Engineer: The target is a bacterial HTH LytTR-type domain-containing protein.

Target sequence: MSSKVLIISNANELVRVKPERIVYVESDGNYSTMVLHDKTEHVFTMNLAHCQQMMEDQLGKEAMTFIRIGKSLIVNRAYIFKINVNKQQLVMSNMEVNQAFTLQASKEALKQLKTLIESEKEGKL

Starting nanobody sequence: QVQLQESGGGLVQAGGSLRLSCAASGSVISKGNVTWYRQAPGKQREWVATMDVLALTFYASSVEGRFTLSRDNAKNTVYLQMNSLKPEDTAVYYCNLLTRSGDYWGQGTQVTVSS

In silico complex, binder last:
Amino acid sequence: MSSKVLIISNANELVRVKPERIVYVESDGNYSTMVLHDKTEHVFTMNLAHCQQMMEDQLGKEAMTFIRIGKSLIVNRAYIFKINVNKQQLVMSNMEVNQAFTLQASKEALKQLKTLIESEKEGKL
Amino acid sequence: QVQLQESGGGLVQAGGSLRLSCAASGSVISKGNVTWYRQAPGKQREWVATMDVLALTFYASSVEGRFTLSRDNAKNTVYLQMNSLKPEDTAVYYCNLLTRSGDYWGQGTQVTVSS
């Protein structure tokens, strides 16, 4: 369990969230939607590049659990359950929470993610 | 521990180009996010560009289209190609490598763009 929290603040609002509750962030270019383990959502006015930078600034090396895939997604690697490249499908799940999230991503982005995960297993040998 | 060394800075006229290098000790450059920051005197450090562990690149709006990241894994080095340089690009440029095991910084390299 991490002791760090992510703080998203503006002139009118402050949101505090523990990183392990975040399943993914999806962006439409100007707005990002953070989706939590219980499927609640928080929308904020930040593009995905700034969102990733904010996570790195606040979380340090703990931010490395979050991986940007393609132009529109940041995913929490702890929730990655299944990658199907041919179906362009990424299934996010945490069995302790009993929630599943099915995401779409390009074949190329999913191939790269699959390779990264595979190389981490081999690098630990 | 991982050590980072920036190089390639210098004085250049507006419109010119420079290529910065960030070399890491050991074979670790591909195991984390490599980020360039810059800081001008009296200003806050500014994010410039990042290459993540999937080799995806993203850039601050002020440099997008002019700066390009690339990586040479054999040399354990990330490059920042800076084209169409402007006086406002003048700063000390810092390389950061963020991995699951550590957060590493170089010493910085000065870039000065004259008008």

Analyst: The structures and binding outcomes discussed here all come from computational prediction, not measurement.

Engineer: With residues numbered sequentially along each chain, what does L54F in the binder's CDR2 do?

Analyst: It is predicted to be very harmful, so the starting design remains the reference, the design to beat. Binder L54 nestles against target I67, Q112 and L116, where a strand meets a helix. With phenylalanine, no reliable bound arrangement emerges. The ring is also hydrophobic, but its size and flat shape may not suit the space.

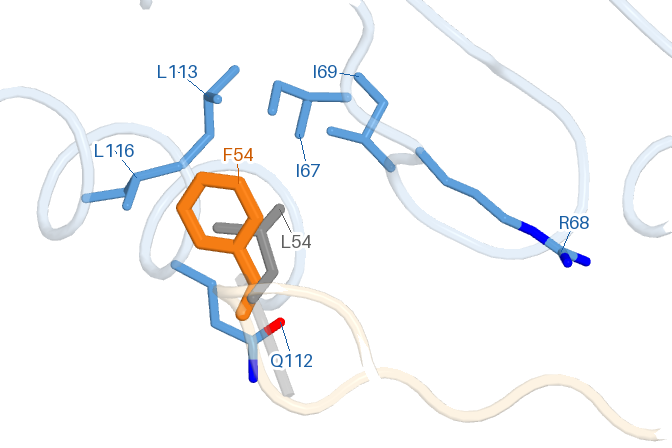
L54F laid onto the earlier design's pose near target I67, Q112 and L116, with the old side chain gray, the new one orange and target residues blue. Throughout, dashed lines are the polar contacts of just the one model drawn; a bond that most other predictions lack is treated as absent in the text.

Engineer: What about F58R, also in CDR2?

Analyst: Predicted affinity rises, and this variant becomes the reference. The phenylalanine lies against target A49, Q52 and R68. Arginine gives up the R68 contact, keeps the others, and adds a hydrogen bond to target Q52 and a salt bridge with target E56. Its long stem can still pack while its charged tip finds polar partners, which probably explains the gain.

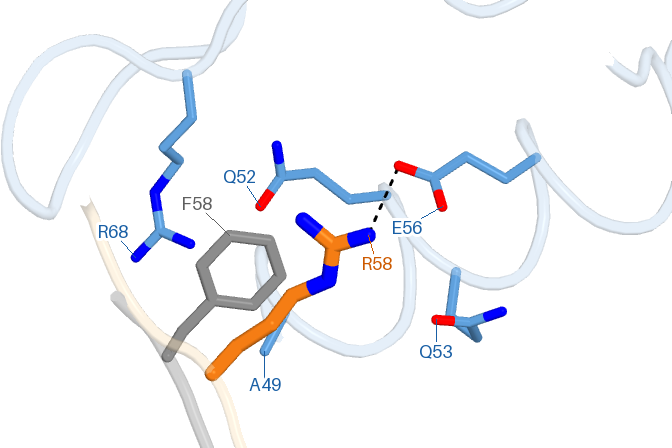
F58R with target A49, Q52, Q53, E56 and R68.

Engineer: How does the nearby swap L56A fare?

Analyst: It is expected to reduce affinity and is not kept. Binder L56 rests on target R68 and G70, whereas alanine makes no lasting contact. A lone methyl group has little reach, so lost packing is a plausible cause in this particular design.

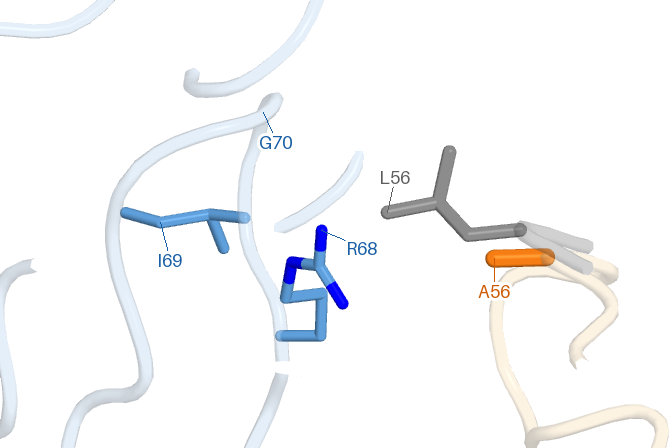
L56A beside target R68, I69 and G70.

Engineer: And L54I, which replaces leucine with its isomer?

Analyst: Predicted affinity falls sharply, and the reference keeps leucine. Its fit against target I67, Q112 and L116 gives way to a complex that cannot be placed with confidence. Isoleucine has the same volume but branches closer to the backbone, which suggests that shape matters here as well as size.

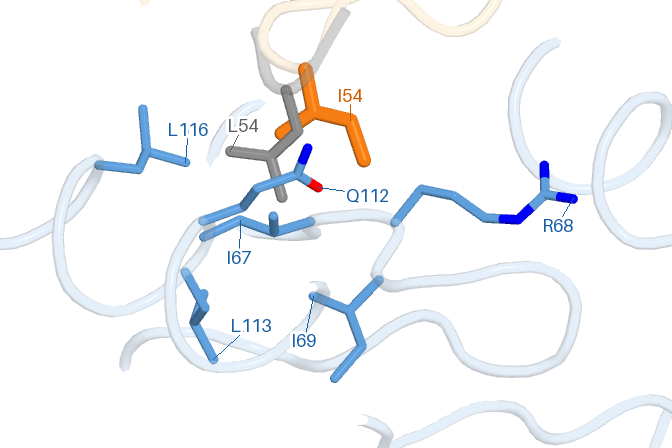
L54I among target I67, Q112, L113 and L116.

Engineer: Moving to the binder's CDR3, what happens with G102F?

Analyst: It is predicted to be harmless but no real help, so it is left out. Glycine and phenylalanine both only graze target K61. Even a large ring appears to find no useful surface from this position.

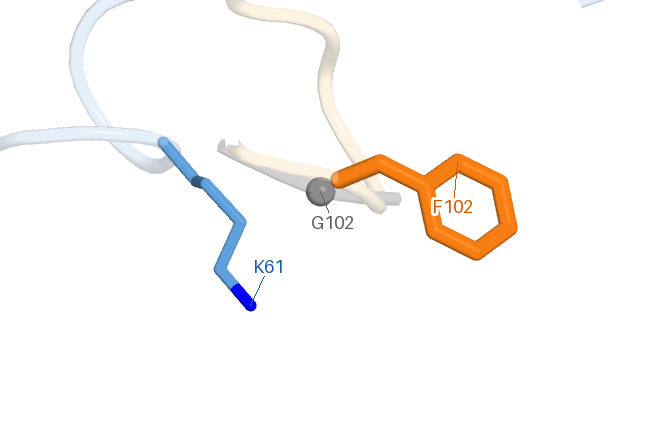
G102F near target K61.

Engineer: What does R100Y do in the same loop?

Analyst: It is predicted to weaken binding greatly, so arginine stays. In the reference, binder R100 lies along target M64 and R77 and forms a salt bridge with target E120, despite the like charge of R77 close by. The tyrosine variant has no dependable pose. A neutral ring avoids that repulsion but cannot make the salt bridge, which may matter more.

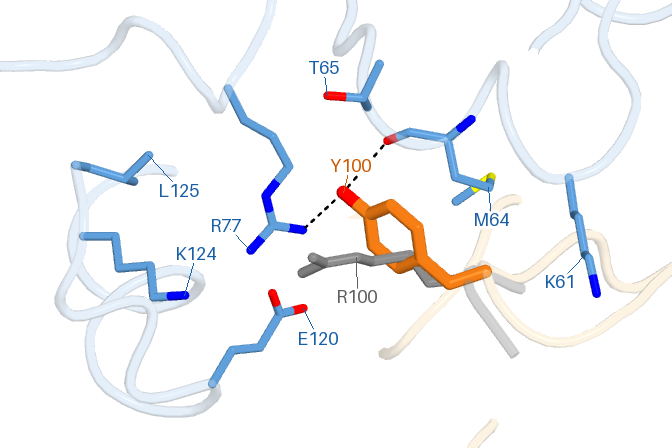
R100Y with target M64, R77, E120 and K124.

Engineer: Suppose R100D comes together with S101Y?

Analyst: The pair is expected to reduce affinity severely, and neither swap carries forward. Binder S101 only brushes target K61, while R100 engages target M64, R77 and E120. After the swaps, the binder's placement is uncertain. Aspartate might seem a match for R77, but it is short and could repel E120. Losing arginine is a likely cause, though this round cannot separate it from adding tyrosine.

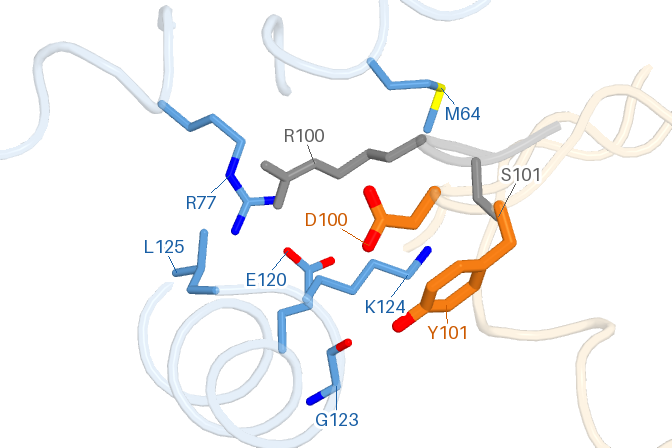
R100D and S101Y laid onto the earlier design's pose near target M64, R77, E120 and K124.

Engineer: How about L98M, also in CDR3?

Analyst: This swap is predicted to be helpful, and it joins F58R in the reference. Leucine touches target E56, G60, K61 and M64, while methionine settles against just K61 and M64. The contacts alone do not explain the gain. Perhaps the flexible, unbranched chain fits more comfortably against the target's methionine and the hydrocarbon stem of its lysine.

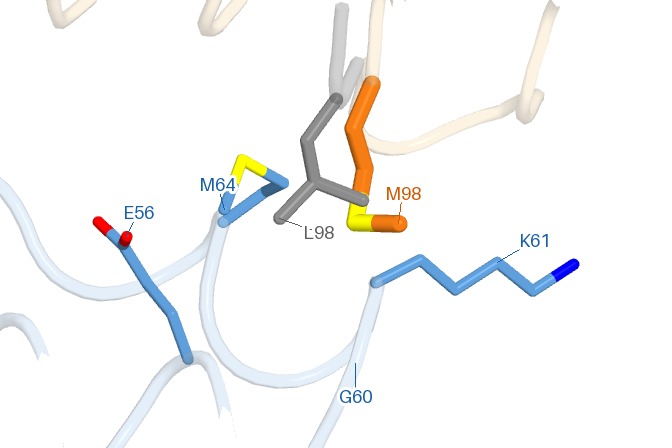
L98M alongside target E56, G60, K61 and M64.

Engineer: What comes of T99R, one position along?

Analyst: Predicted affinity falls, so threonine is retained. Both side chains make only glancing contact with target K61 and M64, leaving no clear explanation. A new positive charge near that lysine could be unfavorable, but that is conjecture.

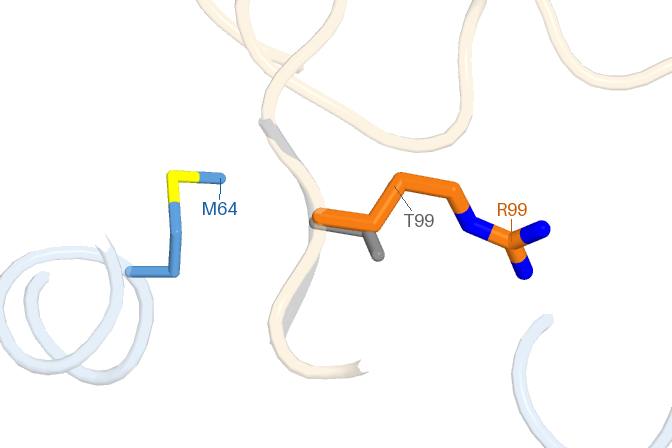
T99R near target M64.

Engineer: The next round combines L56D in CDR2 with M98L in CDR3. What is the result?

Analyst: Together they are predicted to be very harmful, and the reference stands. Binder L56 leans on target R68, whereas aspartate merely skims R68 and G70, forming no salt bridge despite its opposite charge. Leucine at 98 regains target E56 and G60 alongside K61 and M64. Elsewhere, binder D52 loses its hydrogen bond to target Q52. Undoing the favorable methionine swap probably costs something, and the aspartate may unsettle CDR2, but their shares are unclear.

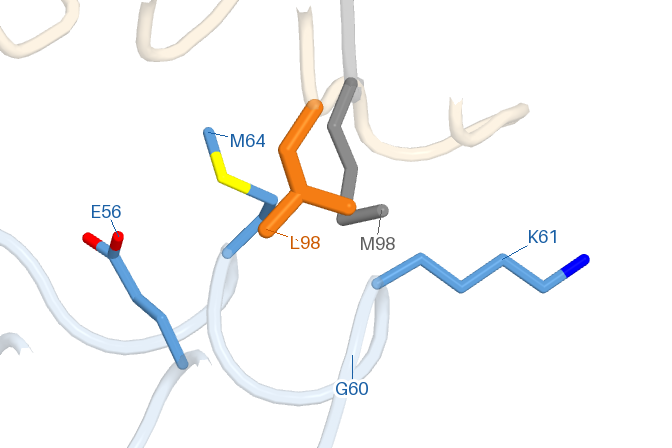
M98L with target E56, G60, K61 and M64.

Engineer: What about L56G paired with D103E in CDR3?

Analyst: The combination is predicted to strengthen binding, and both swaps enter the reference. Glycine gives up the leucine's contact with target R68, and neither acidic residue at binder position 103 holds any steady contact, so the interface offers no direct explanation. Glycine might let CDR2 adopt a backbone shape that alanine and aspartate disfavor, offsetting the lost packing. Neither swap appears alone, however, so neither can take the credit.

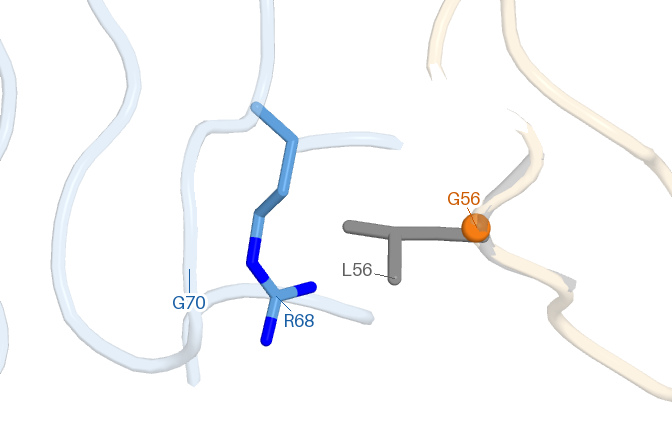
L56G beside target R68 and G70.

Engineer: How does the binder respond to R100P?

Analyst: Predicted affinity falls steeply, and the swap is dropped. Arginine's packing against target M64 and R77 and its salt bridge to E120 are replaced by no trustworthy pose at all. Proline lacks both the reach and the charge, and it also constrains the backbone. All the replacements tried here remove a long, positive side chain, which may be the shared problem.

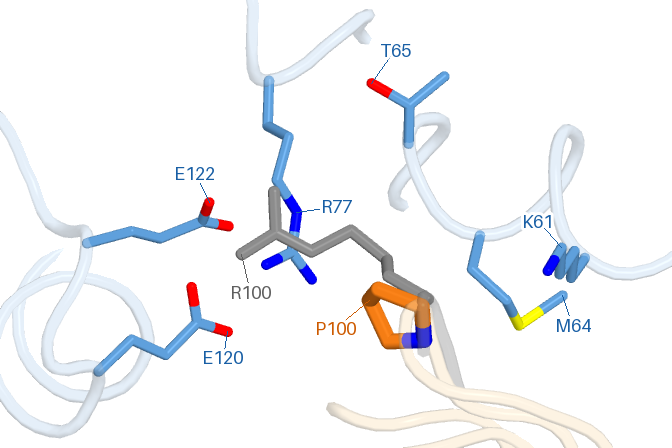
R100P laid onto the earlier design's pose near target M64, R77 and E120.

Engineer: Back in CDR2, what is the effect of R58I?

Analyst: It is expected to reduce affinity by a wide margin, so the reference keeps R58. Isoleucine still sits against target A49 and Q52, but it loses the hydrogen bonds that arginine now makes to target Q52 and Q53, as well as the salt bridge with E56. Binder framework residue W47 gains a hydrogen bond to target Q53, apparently too little to compensate. Taken with F58R, this suggests that hydrophobic packing alone serves this polar helix face poorly.

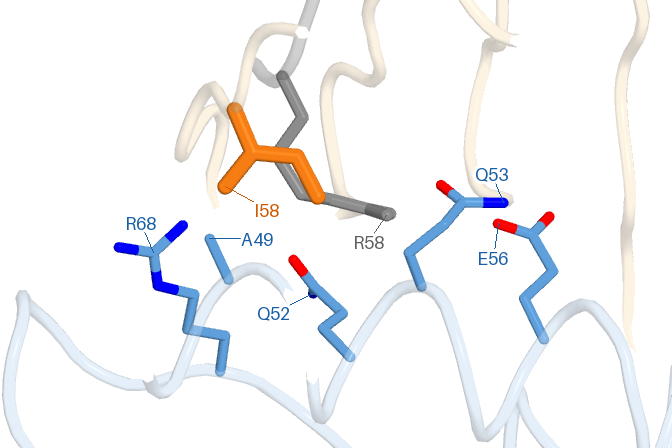
R58I with target A49, Q52, Q53 and E56.

Engineer: And M98W in CDR3?

Analyst: Tryptophan is predicted to be highly harmful, and methionine stays. In the current reference, binder M98 fits against target G60, K61 and M64, while the variant finds no convincing placement. A rigid double ring may be too bulky for a site that accepts leucine and favors methionine.

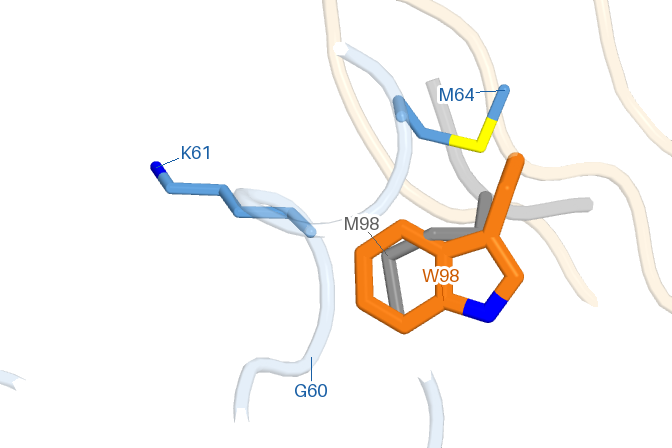
M98W next to target G60, K61 and M64.

Engineer: What does L54H do in CDR2?

Analyst: It is predicted to weaken binding drastically and is set aside. Leucine covers target I67, Q112 and L116, but the histidine complex is too uncertain for contacts to be read. Histidine brings a flat ring and polar nitrogens to a largely hydrophobic patch, and either feature could be costly.

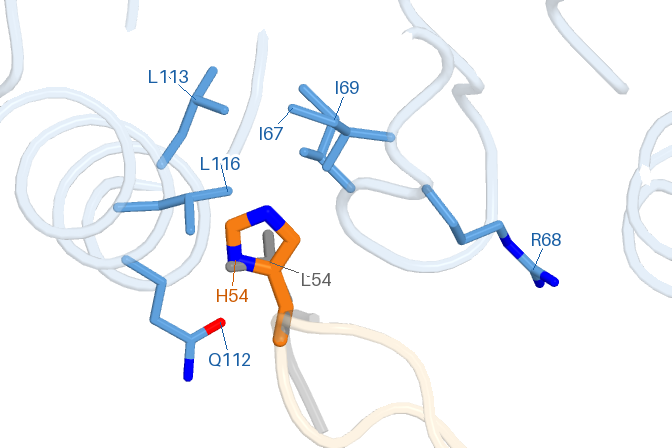
L54H laid onto the earlier design's pose near target I67, Q112 and L116.

Engineer: What happens with V34T in CDR1 plus S101A in CDR3?

Analyst: Predicted affinity is essentially unchanged, and the reference stays as it is. Neither valine nor threonine at binder position 34 has a stable target contact, and alanine at 101 only brushes target K61, as serine does. These modest changes seem to lie outside the working part of the interface.

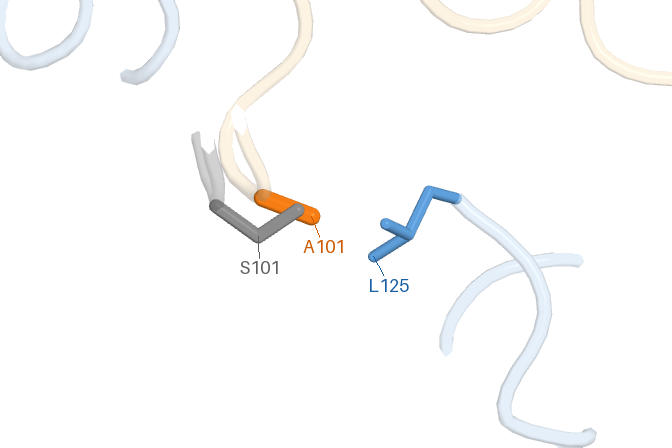
S101A near target L125.

Engineer: How does L54I fare now that the reference also carries L98M, L56G and D103E?

Analyst: Again it is expected to reduce affinity greatly, and leucine is kept. This time isoleucine has a readable pose, touching target I67, Q112 and L116 as leucine does, and also L113. Meanwhile, binder W47 loses its packing against target Q53. The different branching may shift how the whole binder sits, so an added local contact need not mean a better fit.

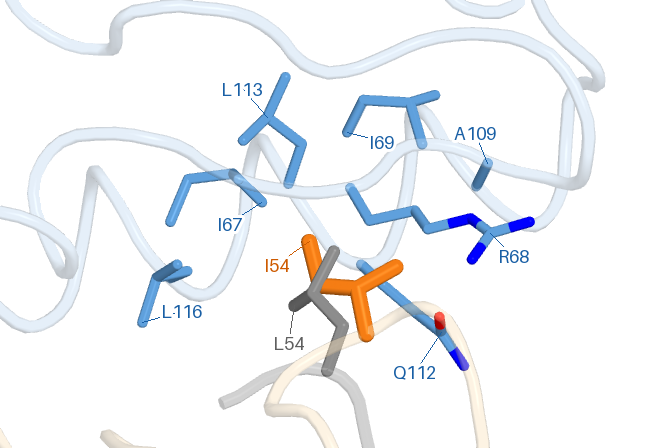
L54I with target I67, A109, Q112, L113 and L116.

Engineer: Which design comes out best overall?

Analyst: The one carrying L56G, F58R, L98M and D103E. Its predicted binding is far better than that of the starting design, though confidence in its modelled interface is only moderate.

Final sequence: QVQLQESGGGLVQAGGSLRLSCAASGSVISKGNVTWYRQAPGKQREWVATMDVLAGTRYASSVEGRFTLSRDNAKNTVYLQMNSLKPEDTAVYYCNLMTRSGEYWGQGTQVTVSS

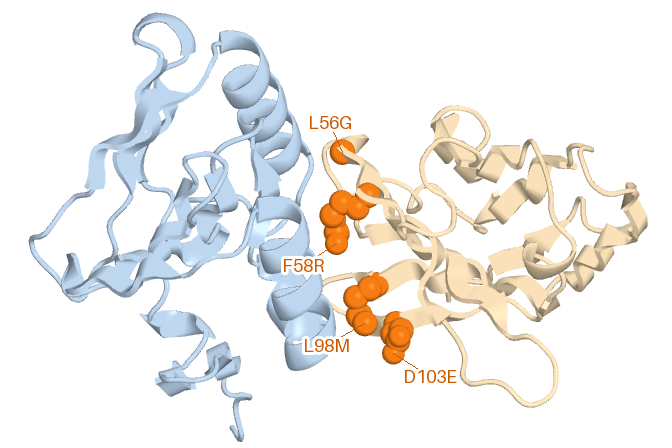
The whole final complex, with the target pale blue, the binder pale orange and side chains that differ from the start shown as orange spheres.

Engineer: So what does this target want from a binder?

Analyst: The predictions favor leucine at binder position 54 for the patch formed by target I67, Q112 and L116, and arginine at 58 for hydrogen bonds to target Q52 and Q53 and a salt bridge with E56. In CDR3, they favor flexible methionine at 98 against target G60, K61 and M64, and arginine at 100 to lie on target M64 and reach E120. Binder N33, W47, D52 and V53 add supporting contacts, though no round varies them.

Glycine at binder position 56 with glutamate at 103 is favored as a pair, while the conservative swaps at 34 and 101 and a ring at 102 make little difference. The predictions argue against rings or isoleucine at 54, a purely hydrophobic residue at 58, tryptophan at 98, arginine at 99 and giving up arginine at 100. At 56, they disfavor alanine and possibly aspartate.